Designing a nanobody against the flagellar protein FliS

The target is FliS from Acidithiobacillus thiooxidans, a member of a family of flagellin export chaperones. The site is mostly helical and mixes leucines with polar and charged side chains.

Target sequence: MHHTLKQSARDQSLDSIQETDFSLMQLGLEGVVAYLTRIQNALEHRDYVAKRVAVERAEQLVQHLLLHLGAETQKAVILRLDRLYRYLLLKLARCNMFNDMEALYGCEPIIADLRLEWAIVQGERRDEDVRFSRLIDFDDMLTG

Starting nanobody: EVQLVESGGGLVQAGGSLRLSCVASGISLKGNFLAWYRQPPGNERDWVATIFLDKTVYADSVKGRFTVSRDNAKNTLYLQMNSLEPEDTATYYCWDFDNQIWGQGTLVTVSS

Backbone model:
């Protein structure tokens, strides 16, 4: 009884976000970057079919990464990651709806911030409630 | 015309090895996000391994025993499975994320 319930929860929630989850997240970000390059090439060549396909793949991959964030939504770093992924989705939507090159270029700093946040999470940083406000100020980026 | 076809499955003793192949036709695997999944009898499909460019990631249950690789010239994705255990018994599927297609699967049975 105790063995079945507790071990199941721990095996699924905590252990599943260990080394394998970090490697998957890094590989996913590499994939998003590759799709952003395809979107840029498609827009530069006015190939709007290729653009739509590349945007859809990037969106699917980002949504996958977002959904696989842990259930610990109260950790500051997880909340920052969640907001960064959602902001990335907004930029991708603008690329798709408006062929917006500025929105596409705006994805680069978001990706850079995502890489930094994941590296911190992976690297046994201070697991306390350390806020990375100086490194990432999402509200200032939005307001300008 | 567009398809992925797995092969190389079969019956093998515990401790043995198998190499699975996934050959693509009508599409190119180069540069794509590719994965192996498996579906044990009576269970849901489980992720096994992913490859993108030169980078690979494995499920904890197969890490160190399985190796995924790709041969772009043969348009083929491989899964080398070593030190097989009865728990590895499943139908193995390849998946191309870029083209959103699955192969038909190849059955691997590992006997005690």
């Amino acid at each position: 009884m105790h063995h079945t319930l507790k071990q199941s929860a721990r095996d699924q929630s905590l252990d599943s976000i260990q080394e394998t989850d970090f490697s998957l997240m890094q590989l996913g970000l590499e994939g998003v970057v590759a799709y952003l390059t395809r979107i840029q090439n498609a827009l530069e060549h006015r190939d709007y079919v290729a653009k739509r396909v590349a945007v859809e793949r990037a969106e699917q991959l980002v949504q996958h990464l977002l959904l696989h964030l842990g259930a610990e939504t109260q950790k500051a770093v997880i909340l920052r990651l969640d907001r960064l992924y959602r902001y990335l989705l907004l930029k991708l939507a603008r690329c798709n709806m408006f062929n917006d090159m500025e929105a596409l270029y705006g994805c680069e700093p978001i990706i850079a911030d995502l890489r930094l946040e994941w590296a911190i999470v992976q690297g046994e940083r201070r697991d306390e409630d350390v806020r990375f406000s100086r490194l990432i100020d999402f509200d200032d980026m939005l307001t300008g | 015309e567009v398809q992925l076809v797995e092969s190389g499955g079969g019956l093998v003793q515990a401790g043995g090895s198998l190499r699975l192949s996934c050959v693509a036709s009508g599409i190119s695997l180069k540069g794509n996000f590719l994965a192996w999944y498996r579906q044990p009898p009576g269970n849901e499909r489980d992720w096994v391994a992913t490859i993108f460019l030169d980078k690979t990631v494995y499920a904890d249950s197969v890490k160190g025993r399985f190796t995924v690789s790709r041969d772009n010239a043969k348009n083929t994705l491989y899964l080398q499975m070593n030190s097989l255990e009865p728990e590895d018994t499943a139908t193995y599927y390849c998946w191309d994320f870029d083209n959103q297609i699955w192969g038909q699967g190849t059955l691997v049975t590992v006997s005690s």

All structures and all gains or losses in binding described here come from calculation, and none has been checked by experiment. Residues are numbered sequentially along each chain, not by an antibody scheme. Each variant makes one substitution in the reference, the best binder so far, and is compared with it.

Problem. What happens when the binder's CDR3 takes the substitution Gln100 to Asp?

Solution. Predicted affinity is far lower. Gln100 only grazes target Arg57 and Gln60, yet with Asp the binder cannot be placed reliably. Such light contacts do not explain the loss.

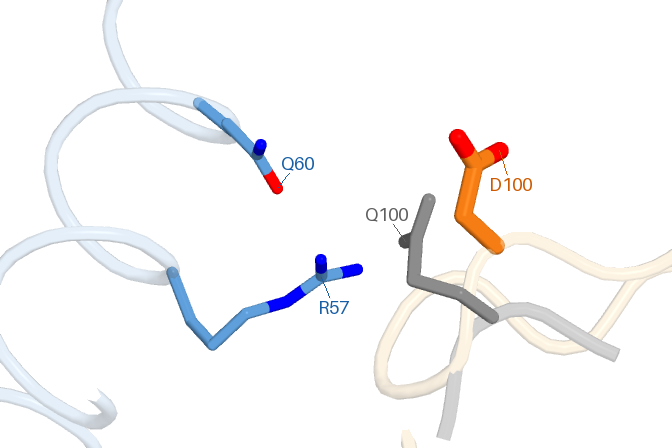
Gln100 to Asp with target Arg57 and Gln60, showing the old side chain in gray, the new one in orange and target residues in blue. Throughout, dashed lines are the polar contacts of just the one model drawn; a bond that most other predictions lack is treated as absent in the text.

Problem. How does the neutral substitution Gln100 to Asn fare?

Solution. It is strongly disfavored by the calculation. Asn keeps the amide on a shorter side chain, but again no dependable pose emerges, so charge alone cannot account for both results.

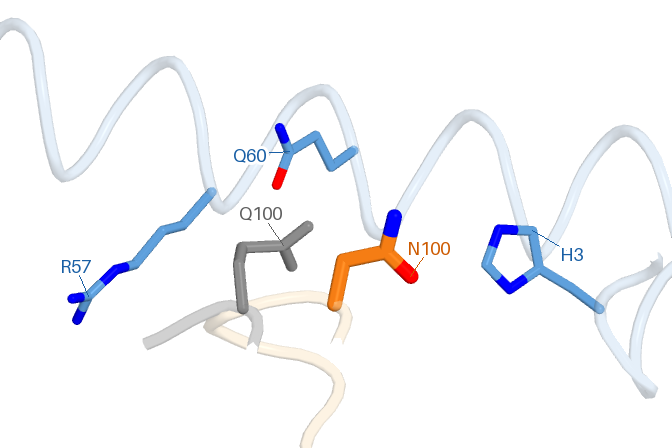
Gln100 to Asn with target His3, Arg57 and Gln60.

Problem. What does Phe52 to Trp do in CDR2?

Solution. It is predicted to diminish binding. Trp keeps the packing of Phe against target Leu27, Glu30 and Gly31 and also reaches Ala34. The contacts give no clear reason for the decline.

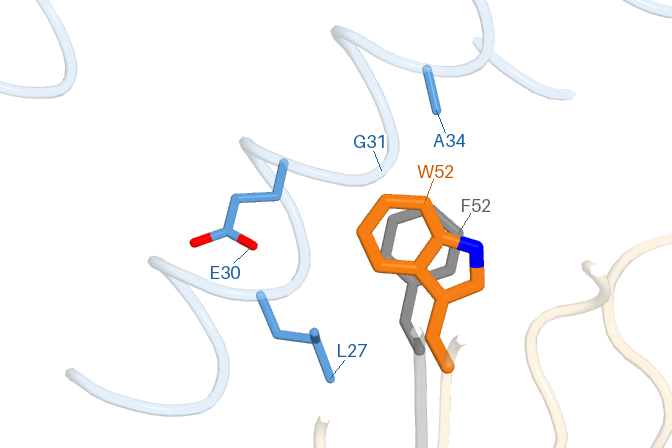
Phe52 to Trp with target Leu27, Glu30, Gly31 and Ala34.

Problem. What follows from Phe97 to Leu in CDR3?

Solution. Predicted affinity is about the same, and the reference stays. Phe lies against target Tyr35, Arg57, Gln60 and Leu61, whereas Leu meets Gln60, Leu61 and His64 in a shifted pose. Binder Trp95 gains target His64 while binder Phe33 loses target Gly31, so the changes may cancel.

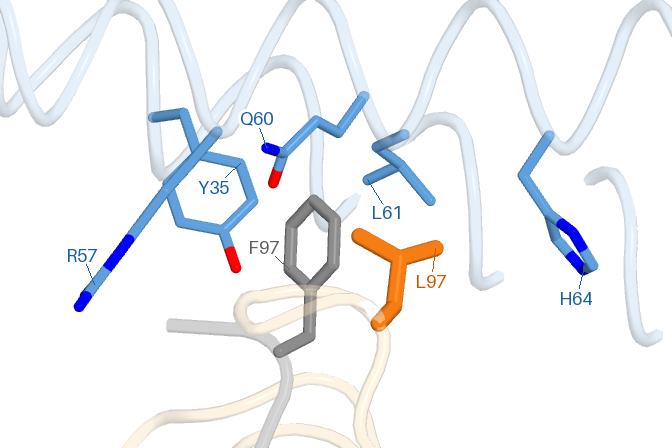
Phe97 to Leu with target Tyr35, Arg57, Gln60, Leu61 and His64.

Problem. How does Phe97 to Gln compare?

Solution. The calculation disfavors it. No trustworthy pose is found, perhaps because this flexible polar side chain gives up the ring's packing without replacing it.

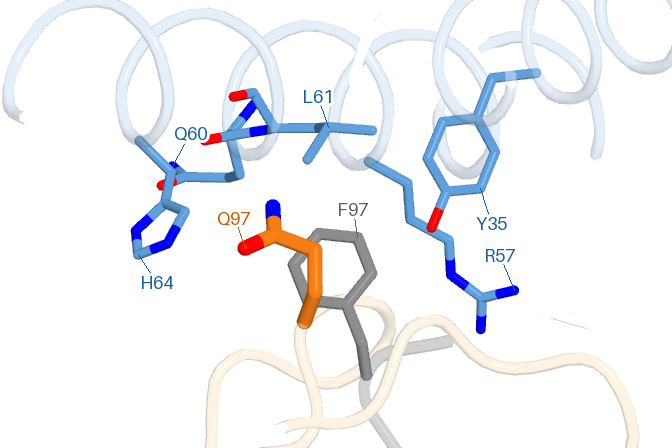
Phe97 to Gln with target Tyr35, Arg57, Gln60, Leu61 and His64.

Problem. What is the effect of Asp98 to Gln in CDR3?

Solution. It is predicted to diminish binding greatly. Asp98 hydrogen-bonds to target Tyr35, forms a salt bridge with Arg38 and makes a backbone hydrogen bond to Arg57. With Gln the pose is uncertain, suggesting that a negative charge near these arginines helps anchor the loop.

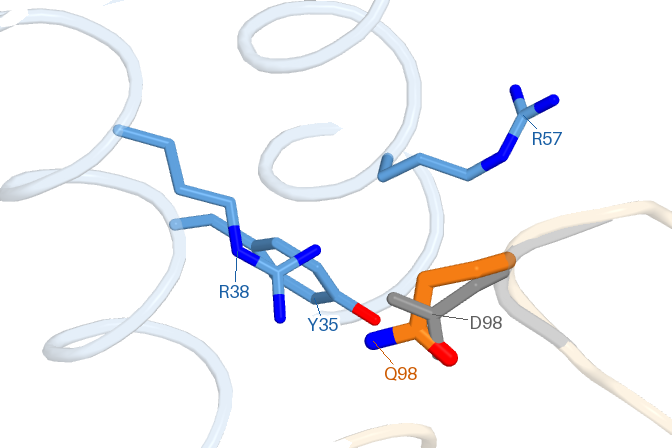
Asp98 to Gln, laid onto the reference pose, with target Tyr35, Arg38 and Arg57.

Problem. What comes of Gly31 to Ala in the binder's CDR1?

Solution. Predicted binding is essentially unchanged, and Gly is kept. Both residues hydrogen-bond to target Arg38 through the backbone, an interaction that needs no side chain.

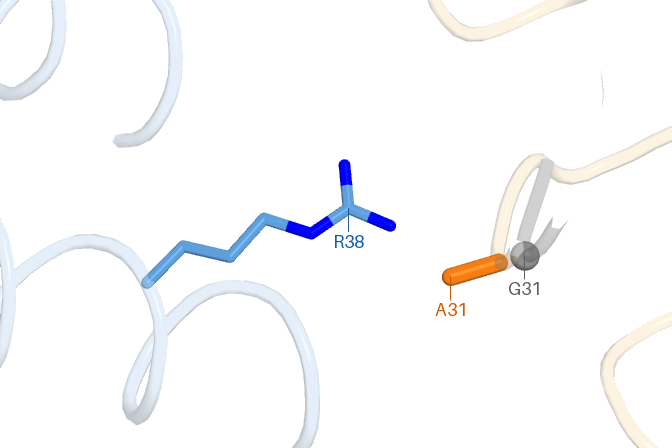
Binder Gly31 to Ala with target Arg38.

Problem. How does Gln100 to Lys fare?

Solution. Predicted affinity is lower. Lys still brushes target Gln60 but no longer Arg57. Repulsion from that arginine may contribute, though it cannot explain the losses with Asp and Asn.

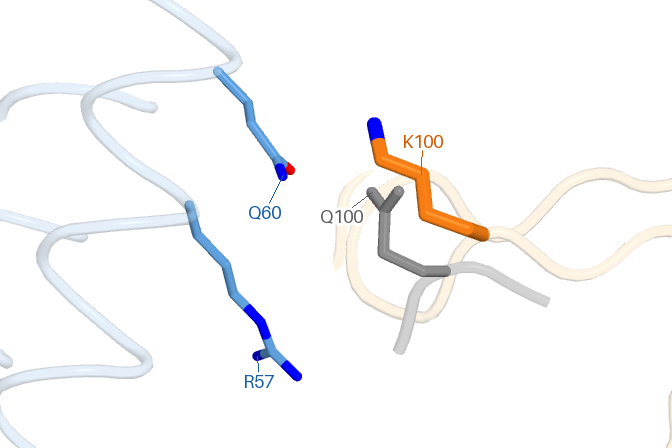
Gln100 to Lys with target Arg57 and Gln60.

Problem. What does Phe97 to Asn do?

Solution. It is predicted to boost binding, and this variant becomes the reference. Asn gives up much of the ring's packing but stays against target Leu61 and hydrogen-bonds to the backbone of Arg57 and Leu61. Binder framework residue Tyr37 gains hydrogen bonds to target His64 and His68, while binder Phe33 loses target Gly31. Since Gln is disfavored here, the shorter reach of the Asn amide probably matters.

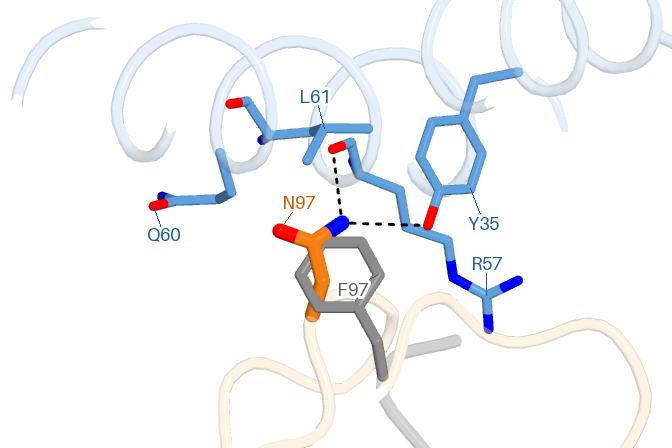
Phe97 to Asn with target Tyr35, Arg57, Gln60 and Leu61.

Problem. What happens with Asn99 to Lys in CDR3?

Solution. The calculation strongly disfavors it. Asn99 has no lasting target contact, whereas Lys puts a positive charge near target Arg57 and probably repels it. Binder Asp60 also loses a backbone hydrogen bond to target Thr20, and binder Trp95 leaves target His64.

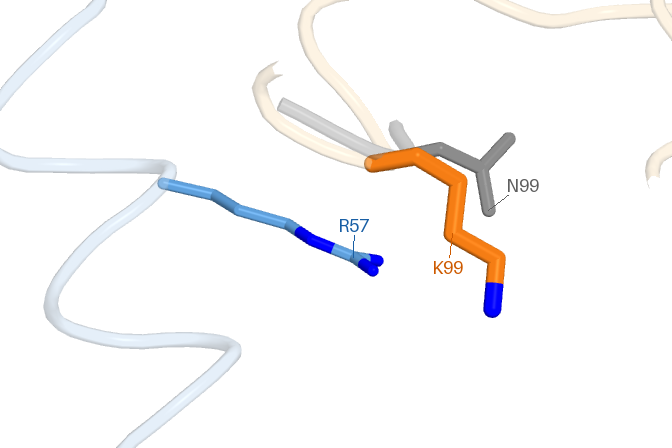
Asn99 to Lys with target Arg57, the old binder laid onto the new pose.

Problem. What is the effect of Val57 to Gly in the binder's CDR2?

Solution. Predicted affinity is higher, and the substitution is carried forward. Val rests on target Ser23, Leu24 and Leu27, while Gly merely skims Ser23 and Leu27. Binder Trp47, Thr50 and Phe52 lose contact with target His68, Leu24 and Leu27, respectively. These losses do not explain the gain, though removing bulk might let the binder settle more comfortably.

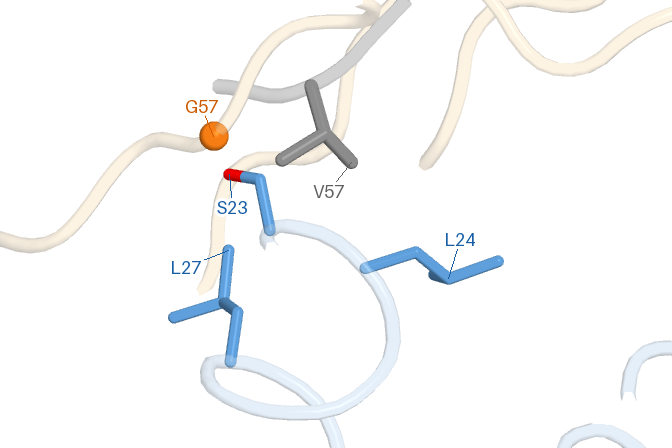
Val57 to Gly with target Ser23, Leu24 and Leu27.

Problem. How does Gln100 to Asp fare in this reference?

Solution. It is favored by the calculation and joins the reference. Gln100 by now lies against target Gln60, and Asp keeps that contact while adding a hydrogen bond. Binder Asp98 gains packing with target Tyr35, and binder Phe33 trades target Leu24 for Gly31. The same substitution is strongly disfavored in the starting design, so the intervening changes probably position the loop to accept it.

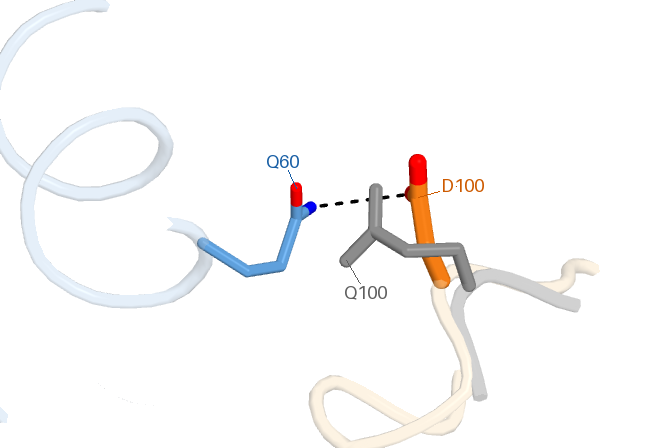
Gln100 to Asp with target Gln60.

Problem. What follows from Phe33 to Leu in CDR1?

Solution. Predicted affinity drops sharply. The ring covers target Leu27, Gly28, Gly31 and Leu61, and Leu yields no reliable pose. Glycines leave a shallow patch on a helix, which a flat ring may fit better than a branched chain.

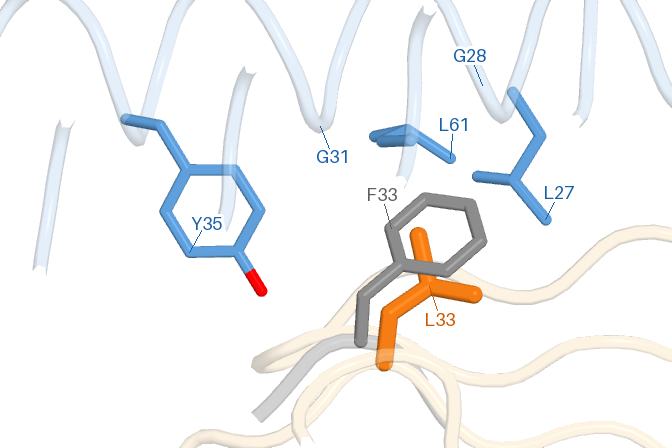
Phe33 to Leu with target Leu27, Gly28, Gly31, Tyr35 and Leu61.

Problem. What does Asn97 to Phe, restoring the starting residue, do?

Solution. It is predicted to diminish binding greatly. The ring cannot supply the amide's hydrogen bonds to the backbone of target Arg57 and Leu61, and the binder's placement becomes uncertain. The interface seems now to depend on Asn.

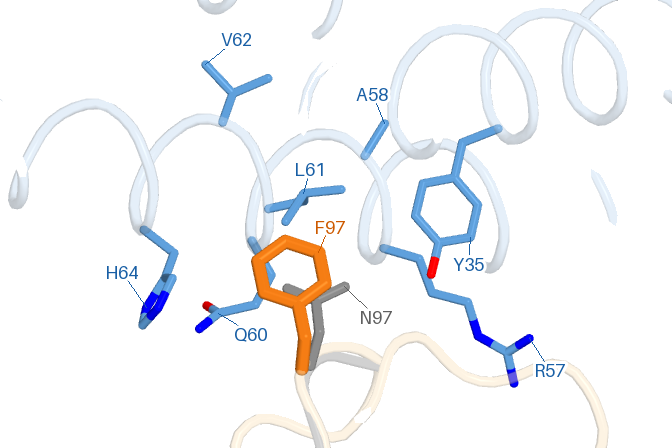
Asn97 to Phe, laid onto the reference pose, with target residues including Tyr35, Arg57, Gln60 and Leu61.

Problem. What comes of Thr56 to Lys in CDR2?

Solution. The calculation has no real preference, so Thr stays. Either residue only grazes target Leu27, which suggests a peripheral position.

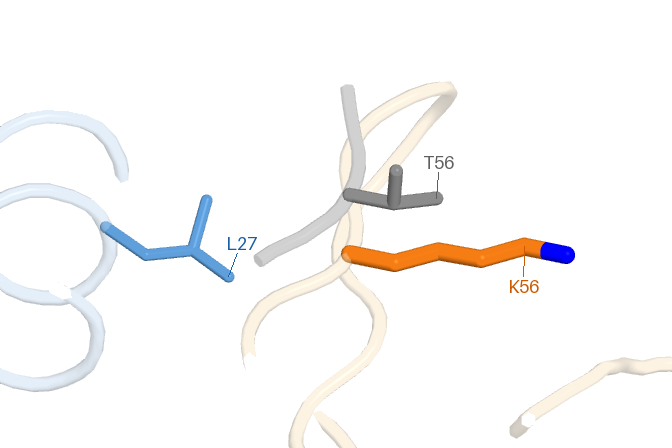
Thr56 to Lys with target Leu27.

Problem. How does Phe33 to Ser compare?

Solution. Predicted affinity is lower. The binder adopts a different pose, in which Ser lightly touches target Ala50. A small polar side chain presumably cannot hold the patch that the ring covers.

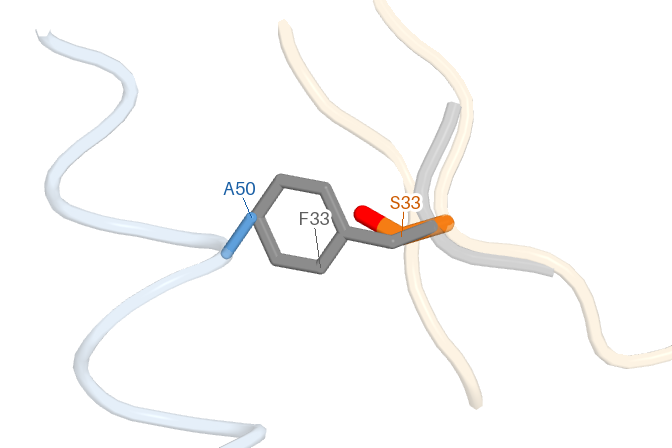
Phe33 to Ser with target Ala50, the old binder laid onto the new pose.

Problem. What happens with Thr50 to Met in the binder's CDR2?

Solution. It is heavily disfavored by the calculation. Thr sits against target Leu27, and Met reaches Leu24 as well. The longer chain may crowd this region, although the contacts alone do not show that.

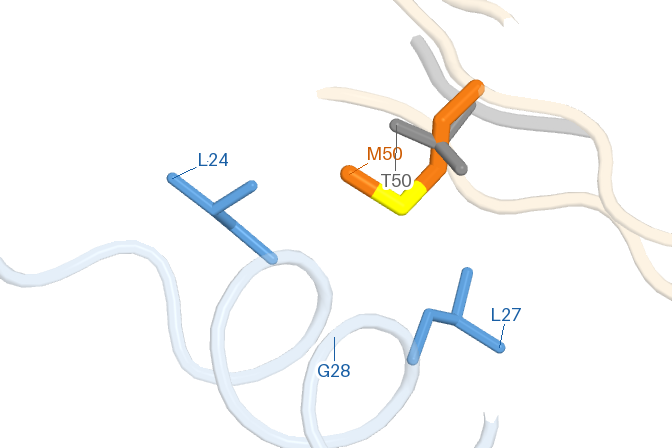
Thr50 to Met with target Leu24, Leu27 and Gly28.

The best design overall combines Val57 to Gly, Phe97 to Asn and Gln100 to Asp. Its predicted affinity is far higher than that of the starting nanobody, and its interface is modelled with confidence.

Final sequence: EVQLVESGGGLVQAGGSLRLSCVASGISLKGNFLAWYRQPPGNERDWVATIFLDKTGYADSVKGRFTVSRDNAKNTLYLQMNSLEPEDTATYYCWDNDNDIWGQGTLVTVSS

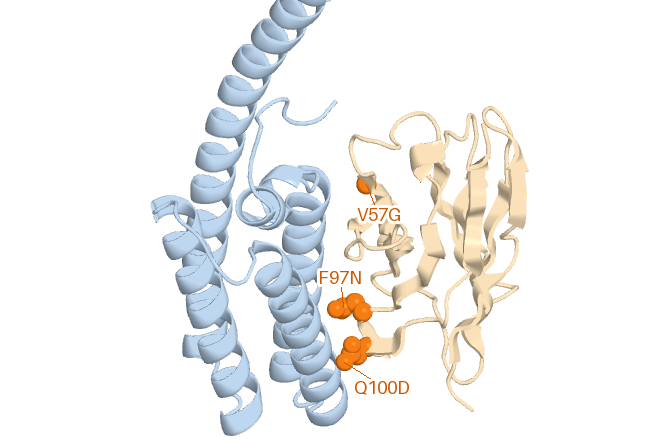
The final complex, with the target in pale blue, the binder in pale orange and side chains that differ from the start as orange spheres.

Against this target, the predictions favor an aromatic ring at binder position 33, over target Leu27, Gly28, Gly31 and Leu61. In CDR3 they favor short polar side chains: Asn97 bonded to the target backbone, Asp98 paired with target Tyr35 and Arg57, and, once Asn97 and Gly57 are present, Asp100 bonded to target Gln60. In CDR2 they prefer modest bulk, with Thr at 50, Phe at 52 and Gly at 57. Binder Tyr37 bonds to target His64 and His68, and binder Lys55 pairs with target Glu30, but no variant tests either.

The predictions argue against lysine at binder positions 99 and 100, near target Arg57, and against removing the charge of Asp98, losing the ring of Phe33 or enlarging positions 50 and 52. Extra contacts alone do not raise predicted affinity here, and a substitution's effect can reverse as the rest of the interface changes.